The target is the monooxygenase YcnE from Clostridiaceae. The antibody Fv studied here is modelled against a site formed by a lysine-bearing loop, a neighbouring acidic loop and the helices beside them.

Target sequence: MITIISNNIIQEQKQQTFLSIVKKMAEESRKEKGCISYTIHQNTQNSLHYCIIEQWEDENAISYHNNTEHFKTLVPQIRECRTEQKQINHFRIMNI

Starting design: VH: EVQLVESGGGVVQPGRSLRLSCAASGFTFSKYWMHWVRQAPGRGLEWVAVIRWNGEQKHYVDSVKGRFTISRDNSKNTLYLQMNSLRAEDTAVYFCASERGRRPSYMKYWGQGTLVTVSS VL: DIQMTQSPSSLSASVGDRVTITCRASQSNVKEVNWYQQKPGKAPNLLIFAANKLQSGVPSRFSGSGSGTEFTLTISSLQPEDFAAYYCLQGQSYPLTFGQGTRLEIK

The predicted pose of the binder on its target:
Amino acid sequence: MITIISNNIIQEQKQQTFLSIVKKMAEESRKEKGCISYTIHQNTQNSLHYCIIEQWEDENAISYHNNTEHFKTLVPQIRECRTEQKQINHFRIMNI
Amino acid sequence: EVQLVESGGGVVQPGRSLRLSCAASGFTFSKYWMHWVRQAPGRGLEWVAVIRWNGEQKHYVDSVKGRFTISRDNSKNTLYLQMNSLRAEDTAVYFCASERGRRPSYMKYWGQGTLVTVSS
Amino acid sequence: DIQMTQSPSSLSASVGDRVTITCRASQSNVKEVNWYQQKPGKAPNLLIFAANKLQSGVPSRFSGSGSGTEFTLTISSLQPEDFAAYYCLQGQSYPLTFGQGTRLEIK
Repeated sequence: MITIISNNIIQEQKQQTFLSIVKKMAEESRKEKGCISYTIHQNTQNSLHYCIIEQWEDENAISYHNNTEHFKTLVPQIRECRTEQKQINHFRIMNI
Repeated sequence: EVQLVESGGGVVQPGRSLRLSCAASGFTFSKYWMHWVRQAPGRGLEWVAVIRWNGEQKHYVDSVKGRFTISRDNSKNTLYLQMNSLRAEDTAVYFCASERGRRPSYMKYWGQGTLVTVSS
Repeated sequence: DIQMTQSPSSLSASVGDRVTITCRASQSNVKEVNWYQQKPGKAPNLLIFAANKLQSGVPSRFSGSGSGTEFTLTISSLQPEDFAAYYCLQGQSYPLTFGQGTRLEIK
């Protein structure tokens, strides 16, 4: 199981556009068989900062996701909403 | 020997409810995703619902969302389908099927089905 | 949603014939396509998974091919037990969707 955490700083005037786009991204991504969860979080101390937390079954699930029509269509639109490059990290669950 | 045995089918009037069960044996039920697939008389197969091996993810065909609930009890090796607000178009043989928990995935084991008839 | 369009809907053939059944996906990049055989009054049986992998215990006269949008099931030399209904299934995106089915009948 792989967790992806991405941090997005959004242009103030594009906040509603961003939320509309990521709602569609989340809905379509949750239909993918390898998607365990897909959630959007707003920073409680910076309303323009959103964190997307994704859980995928494995790297093959992520590779499939990156090649879907919804990914290819919506990712460029999300990019246009950001003020800067997103921060993204991949994590493996540690069984402790 | 692997077995999946459906039960709970019958004849009911529209708007009524039924609960289907699927009893599993001969394999580690708690490692498998479980599906319901239906087939109206003389028609093709239609996928209805799936539940993850741990019960935490569920998906449904649009025509049953809000009316049908898939569930499982891993301590009893049993899959369920609660069917509320039944309609004539829900008339079908209902199969349960088990899916491998890893890719490539496919429905490996199938039951023989239970008939649900919804008519006045 | 991904739709699977299966053709032909019915087919008559003789023992020993080569038969091809086709499914087309409504979206590109589909890879997890399974093929099932169903005899009257019975549950479906898996023949092919992941488009081209033969299930254990299935005769080698069955084969699958395709990727992206077009997928085929081929029976290289029909046997009497092969007269049945056949279904493709895309197992990649929910809702899972079957093709409409193909009835294969003896000529």

Residues are numbered sequentially along each chain, not by an antibody scheme. All structures and effects described here are predictions from a structural model, plausible but not verified by experiment.

At the start, target Lys33 forms a salt bridge with heavy-chain Glu99 and hydrogen bonds with heavy-chain Ser105 and the backbone of light-chain Gly91. Light-chain Gln92 and Tyr94, in CDR-L3, pair their backbones with those of target Lys33 and Lys31. Elsewhere, heavy-chain Gln57 reaches target Cys35, light-chain Asp1 reaches target Lys31, and light-chain Ser28 reaches target Glu69.

## Variant 1: light-chain 94

Leucine in place of light-chain Tyr94 is predicted to weaken binding greatly. The tyrosine rests against target Lys33 while its backbone bonds to target Lys31, and with leucine the model finds no reliable docking. A flat ring may support the lysine's hydrocarbon stem better than a branched side chain does.

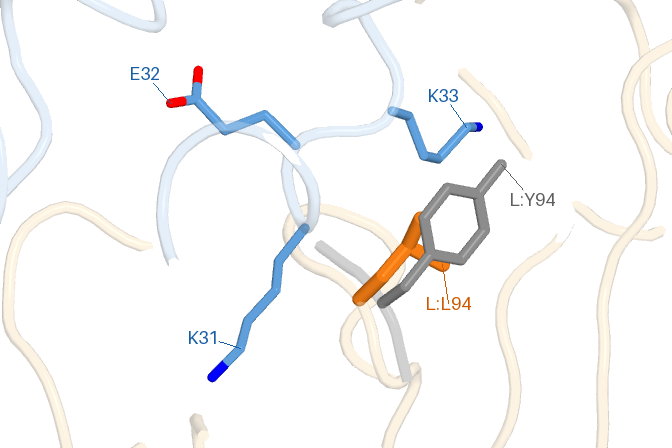
Leucine (orange) in place of light-chain Tyr94 (gray), with target Lys31, Glu32 and Lys33 in blue. The close-ups each come from a single predicted structure, whose polar contacts are dashed; the text follows the consensus of the predictions, so the two can differ.

## Variant 2: heavy-chain 57 and 99

Lysine in place of heavy-chain Gln57, with tyrosine in place of heavy-chain Glu99, is expected to reduce affinity sharply. The original residues supply a hydrogen bond to the backbone of target Cys35 and a salt bridge to target Lys33. The variant cannot be placed with confidence, and either mutation could be responsible.

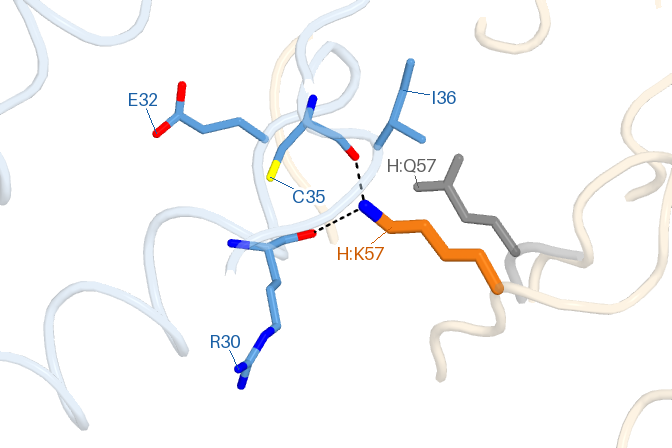
Lysine in place of heavy-chain Gln57, with target Arg30, Glu32, Cys35 and Ile36.

## Variant 3: heavy-chain 99 and 105

With arginine in place of heavy-chain Glu99 and threonine in place of heavy-chain Ser105, binding is predicted to weaken greatly. Both original CDR-H3 residues engage target Lys33, and no dependable complex emerges without them. Arginine would plausibly repel the lysine, although the threonine may also contribute.

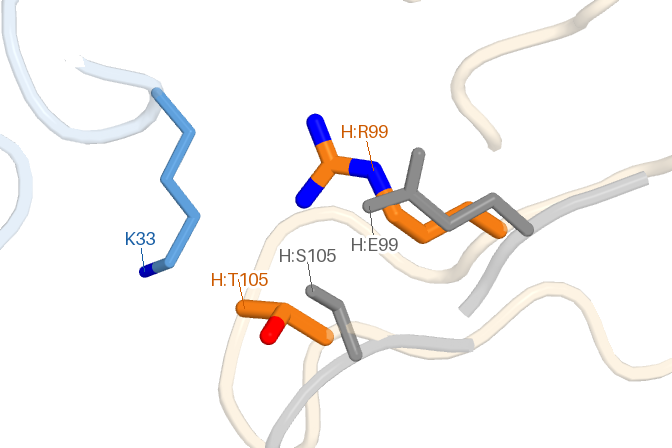
Arginine and threonine in place of heavy-chain Glu99 and Ser105, with target Lys33.

## Variant 4: heavy-chain 33

Tyrosine in place of heavy-chain Trp33 is expected to leave affinity about unchanged. In CDR-H1, tryptophan only grazes target Glu57, whereas tyrosine hydrogen-bonds to it. Heavy-chain Arg52 also gains a salt bridge to that glutamate, but light-chain Asp1 loses its bridge to target Lys31. These changes may cancel, and the mutation is not kept.

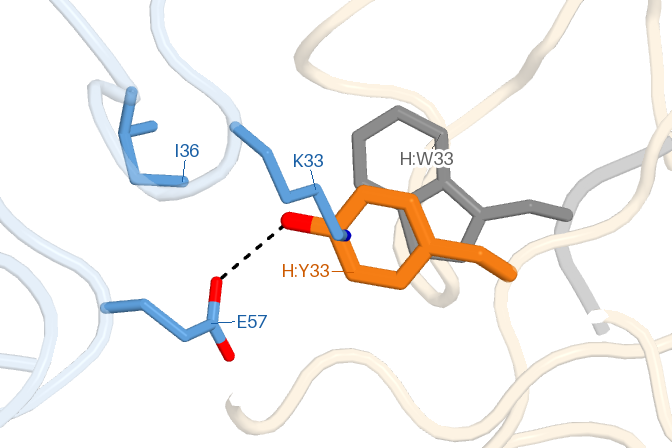
Tyrosine in place of heavy-chain Trp33, with target Lys33, Ile36 and Glu57.

## Variant 5: heavy-chain 103 and light-chain 94

Lysine in place of heavy-chain Arg103 and leucine in place of light-chain Tyr94 are together predicted to weaken binding severely. The arginine only brushes target Lys33 and Gly34, and the variant has no trustworthy placement. Since the leucine alone does similar damage in variant 1, little can be learned about the lysine.

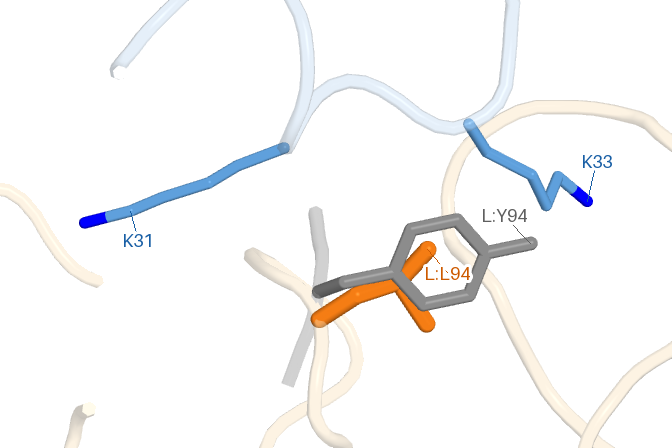
Leucine in place of light-chain Tyr94, with target Lys31 and Lys33.

## Variant 6: light-chain 92

Predicted affinity holds roughly steady with aspartate in place of light-chain Gln92. Aspartate keeps the backbone bond to target Lys33 and still lies against target Tyr64, but loses the hydrogen bond to that tyrosine. A new salt bridge from heavy-chain Arg52 to target Glu57 may compensate. The starting design remains the running best.

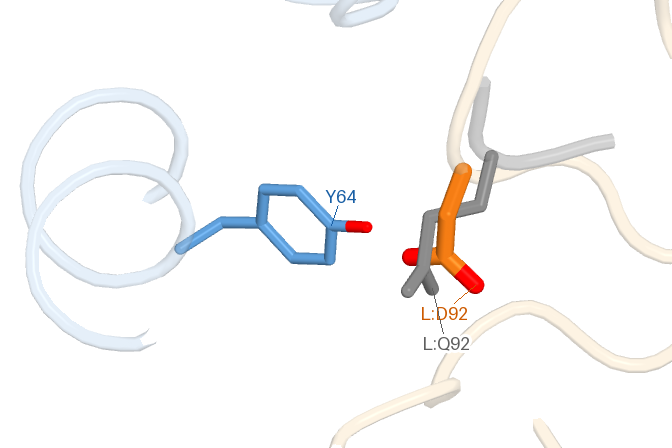
Aspartate in place of light-chain Gln92, with target Tyr64.

## Variant 7: light-chain 94

Serine in place of light-chain Tyr94 is expected to reduce affinity greatly. The model again cannot settle on a complex. Serine has a hydroxyl group but no ring to lay against target Lys33, which suggests that the tyrosine's broad surface is what matters.

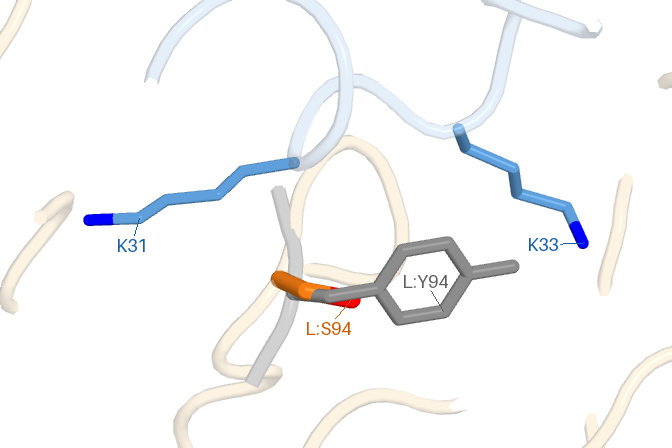
Serine in place of light-chain Tyr94, with target Lys31 and Lys33.

## Variant 8: light-chain 91 and 93

Valine in place of light-chain Gly91, with methionine in place of light-chain Ser93, is predicted to strengthen binding. Where serine scarcely reaches target Lys31, methionine nestles against target Lys31, Glu32 and Tyr64. Valine only skims target Lys33, giving up the glycine's backbone hydrogen bond. The bonds from heavy-chain Ser105 to target Lys33 and from light-chain Gln92 to target Tyr64 also disappear.

Packing by a long, flexible, nonpolar side chain may outweigh these polar losses, though neither mutation is tested alone. Both enter the running best.

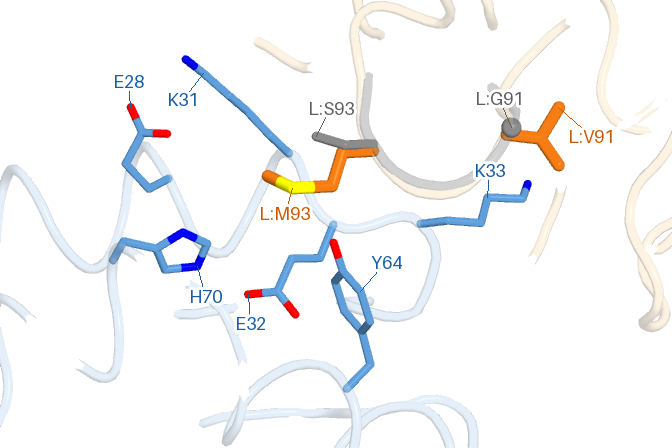
Valine and methionine in place of light-chain Gly91 and Ser93, with target residues including Lys31, Glu32, Lys33 and Tyr64.

## Variant 9: heavy-chain 55 and light-chain 32

Glutamate in place of heavy-chain Gly55 and arginine in place of light-chain Glu32 make little difference to expected affinity. Heavy-chain position 55 has no lasting contact before or after. In CDR-L1, the arginine forms a salt bridge to target Glu57, which the original acid could not. Heavy-chain Arg103 also pairs with target Asp58, and light-chain Asn29 meets target Tyr64. The contacts do not explain the lack of gain, and neither mutation is retained.

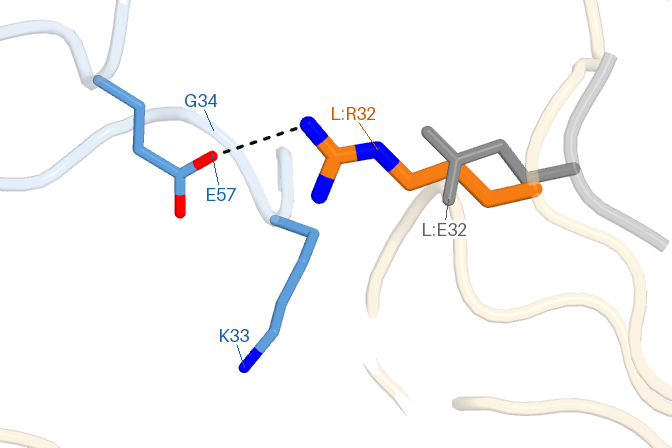
Arginine in place of light-chain Glu32, with target Lys33, Gly34 and Glu57.

## Variant 10: light-chain 52 and 96

Glycine in place of light-chain Asn52, with glutamate in place of light-chain Leu96, is predicted to leave binding much as it is. Neither original residue holds the target steadily, nor does the glycine. The glutamate adds a salt bridge to target Lys33, and heavy-chain Ser105 regains its hydrogen bond there. The cost of removing water from a charge, or extra flexibility from glycine, might offset this. The running best is unchanged.

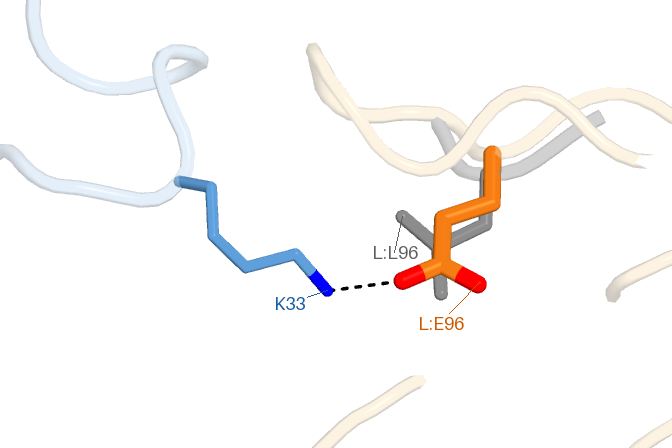
Glutamate in place of light-chain Leu96, with target Lys33.

## Variant 11: heavy-chain 52 and light-chain 94

Lysine in place of heavy-chain Arg52, combined with leucine in place of light-chain Tyr94, is expected to reduce affinity. Lysine grazes target Ile36 as arginine does, and leucine here preserves the backbone bond to target Lys31 and the packing against target Lys31 and Lys33. Heavy-chain Gln57, however, loses its bond to target Cys35. Leucine may fit the same surface less well than tyrosine, but the two mutations' effects cannot be separated.

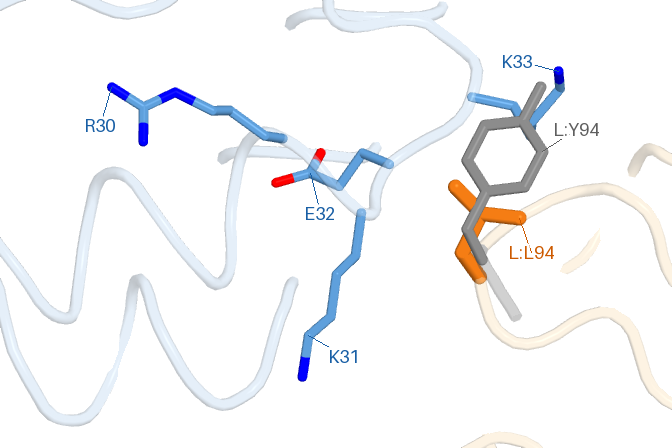
Leucine in place of light-chain Tyr94, with target Arg30, Lys31, Glu32 and Lys33.

## Variant 12: light-chain 91 and 94

With alanine in place of light-chain Val91 and aspartate in place of light-chain Tyr94, binding is predicted to weaken drastically. No reliable docking remains. Valine's contact with target Lys33 is marginal, while tyrosine lies against both target Lys31 and Lys33, so loss of the ring is the likelier cause, despite aspartate's complementary charge.

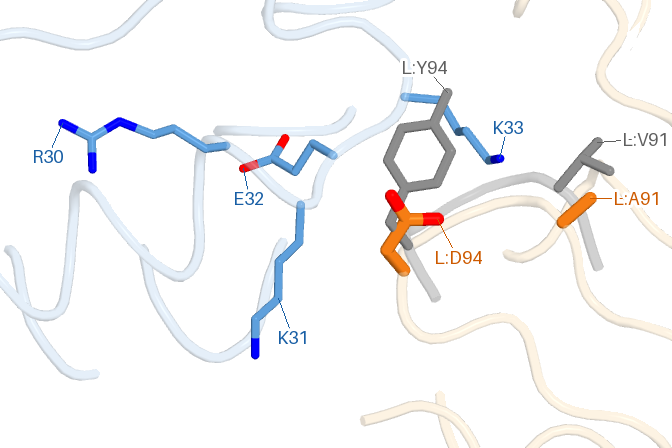
Alanine and aspartate in place of light-chain Val91 and Tyr94, with target Arg30 through Lys33.

## Variant 13: heavy-chain 105 and light-chain 92

Glutamine in place of heavy-chain Ser105 and tyrosine in place of light-chain Gln92 are expected to reduce affinity. The new glutamine presses against target Lys33, which serine hardly reaches, and the tyrosine keeps contact with target Tyr64. Yet the antibody shifts: light-chain position 92 loses its backbone bond to target Lys33, and light-chain Met93 leaves target Glu32 and Tyr64.

New contacts from heavy-chain Trp33, Arg52 and Arg103 apparently do not compensate. The bulkier side chains may displace CDR-L3, and neither is kept.

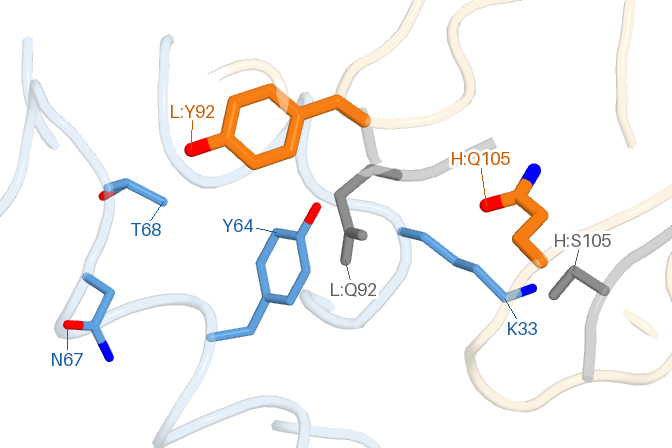
Glutamine in place of heavy-chain Ser105 and tyrosine in place of light-chain Gln92, with target Lys33, Tyr64, Asn67 and Thr68.

## Variant 14: light-chain 32 and 96

Arginine in place of light-chain Glu32 and glutamate in place of light-chain Leu96 are expected to enhance affinity. Neither original residue makes a lasting contact. Now the arginine bridges to target Glu57 and lies along target Lys33, while the glutamate bridges to that lysine. Heavy-chain His59 settles against target Lys31, light-chain Asn29 meets target Tyr64, and heavy-chain Gln57 moves its hydrogen bond from the backbone of target Cys35 to that of Arg30.

With other partners, in variants 9 and 10, these mutations bring no predicted gain. They may work best together, matching adjacent opposite charges, or their earlier partners may mask a benefit. Both join the running best.

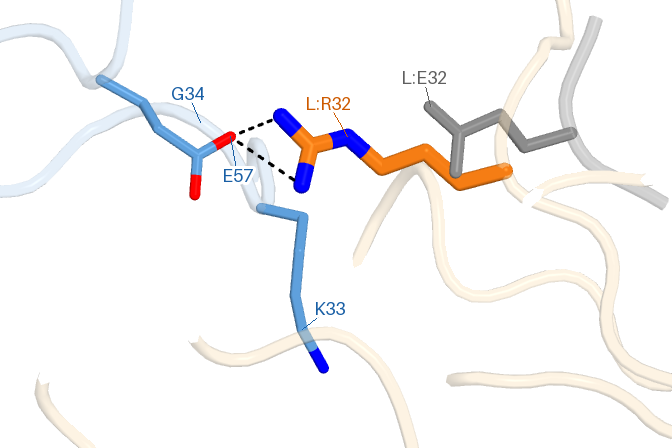
Arginine in place of light-chain Glu32, with target Lys33, Gly34 and Glu57.

## Variant 15: heavy-chain 99 and light-chain 94

Aspartate in place of heavy-chain Glu99, with glutamate in place of light-chain Tyr94, is predicted to weaken binding greatly. The shorter aspartate loses the salt bridge to target Lys33. The new glutamate forms one of its own and keeps the backbone bond to target Lys31, but lacks the ring's packing there. Heavy-chain Arg102 and Ser105 also gain contacts with target Lys33. Apparently these additions cannot make up for the combined loss of reach and aromatic surface.

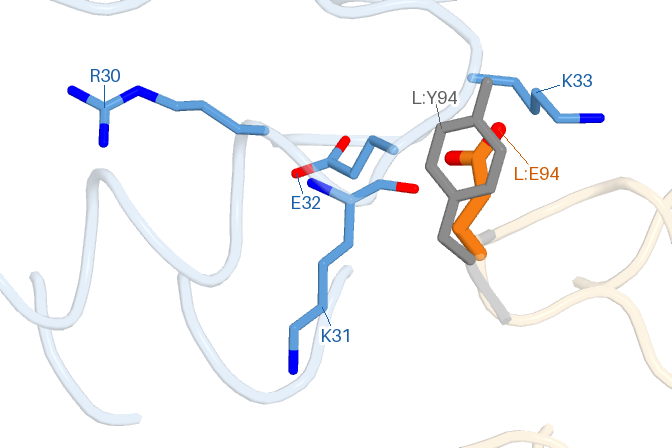
Glutamate in place of light-chain Tyr94, with target Arg30, Lys31, Glu32 and Lys33.

## Variant 16: heavy-chain 53

Glutamate in place of heavy-chain Trp53 is predicted to strengthen binding. Neither residue at this CDR-H2 position holds the target steadily, so the effect seems indirect. Heavy-chain Arg102 gains a salt bridge to target Glu57 and a hydrogen bond to the backbone of target Lys33, and heavy-chain Trp33 closes against that lysine. Meanwhile light-chain Arg32 releases target Lys33, and heavy-chain Gln57 releases target Arg30. The change in bulk or charge may let nearby loops settle differently. This variant becomes the running best.

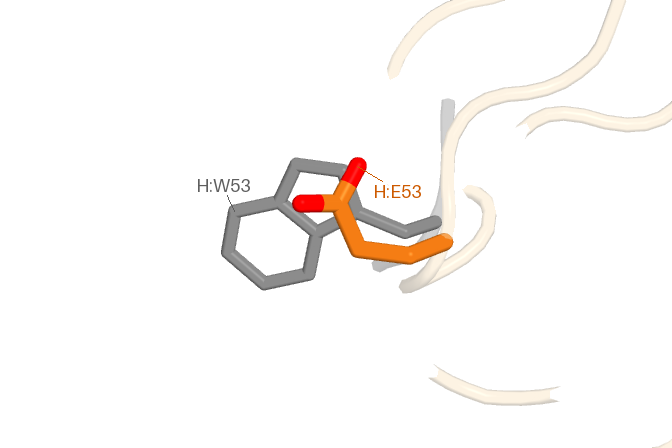
Glutamate in place of heavy-chain Trp53, with no target residue near enough to show.

## Variant 17: heavy-chain 31

Aspartate in place of heavy-chain Lys31 leaves expected affinity essentially level. This CDR-H1 position has no stable target contact with either charge. Heavy-chain Arg102 loses its hold on target Lys33 and Glu57 without evident cost, which cautions against crediting those contacts for the preceding gain. The mutation is not adopted.

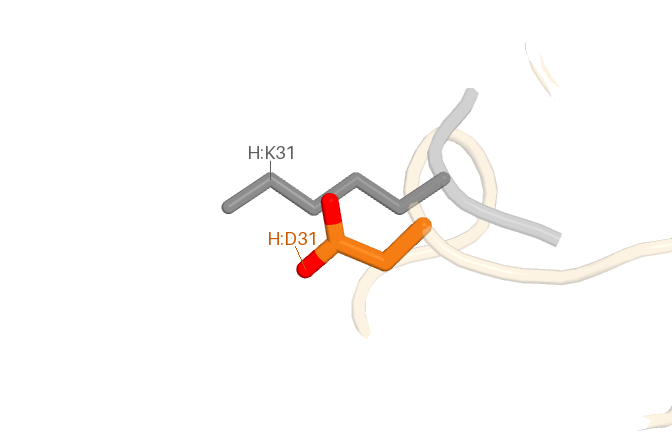
Aspartate in place of heavy-chain Lys31, with no target residue near enough to show.

## What the target wants from a binder

The best design overall is variant 16, carrying heavy-chain Glu53 and light-chain Arg32, Val91, Met93 and Glu96. It is predicted to bind far more strongly than the starting design, although confidence in its modelled interface is only moderate.

Final design: VH: EVQLVESGGGVVQPGRSLRLSCAASGFTFSKYWMHWVRQAPGRGLEWVAVIRENGEQKHYVDSVKGRFTISRDNSKNTLYLQMNSLRAEDTAVYFCASERGRRPSYMKYWGQGTLVTVSS VL: DIQMTQSPSSLSASVGDRVTITCRASQSNVKRVNWYQQKPGKAPNLLIFAANKLQSGVPSRFSGSGSGTEFTLTISSLQPEDFAAYYCLQVQMYPETFGQGTRLEIK

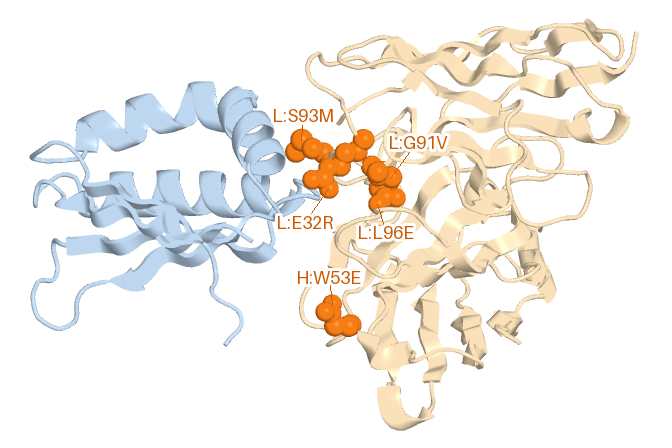
The final complex, with the target pale blue, the binder pale orange and side chains that differ from the start as orange spheres.

The predictions favor a binder organized around target Lys33. Heavy-chain Glu99 and light-chain Glu96 meet its charge, the small heavy-chain Ser105 offers a hydrogen bond, and the rings of heavy-chain Trp33 and light-chain Tyr94 lie against it. The neighbouring acidic loop suits arginines, with light-chain Arg32 and heavy-chain Arg102 at target Glu57 and heavy-chain Arg103 at target Asp58.

They also favor a CDR-L3 whose backbone pairs with the target loop at light-chain positions 92 and 94. Position 92 accepts glutamine or aspartate, and methionine at 93, introduced with valine at 91, extends packing to target Glu32 and Tyr64. Outside the direct contacts, glutamate is preferred to tryptophan at heavy-chain position 53.

The clearest change to avoid is replacing light-chain Tyr94 with an aliphatic, small or acidic residue. Replacing heavy-chain Glu99, or enlarging heavy-chain position 105 and light-chain position 92 together, is also disfavored, though that evidence comes only from paired mutations. An added salt bridge does not by itself guarantee higher predicted affinity, and charge matching appears most useful when the packing and backbone pairing of CDR-L3 are preserved.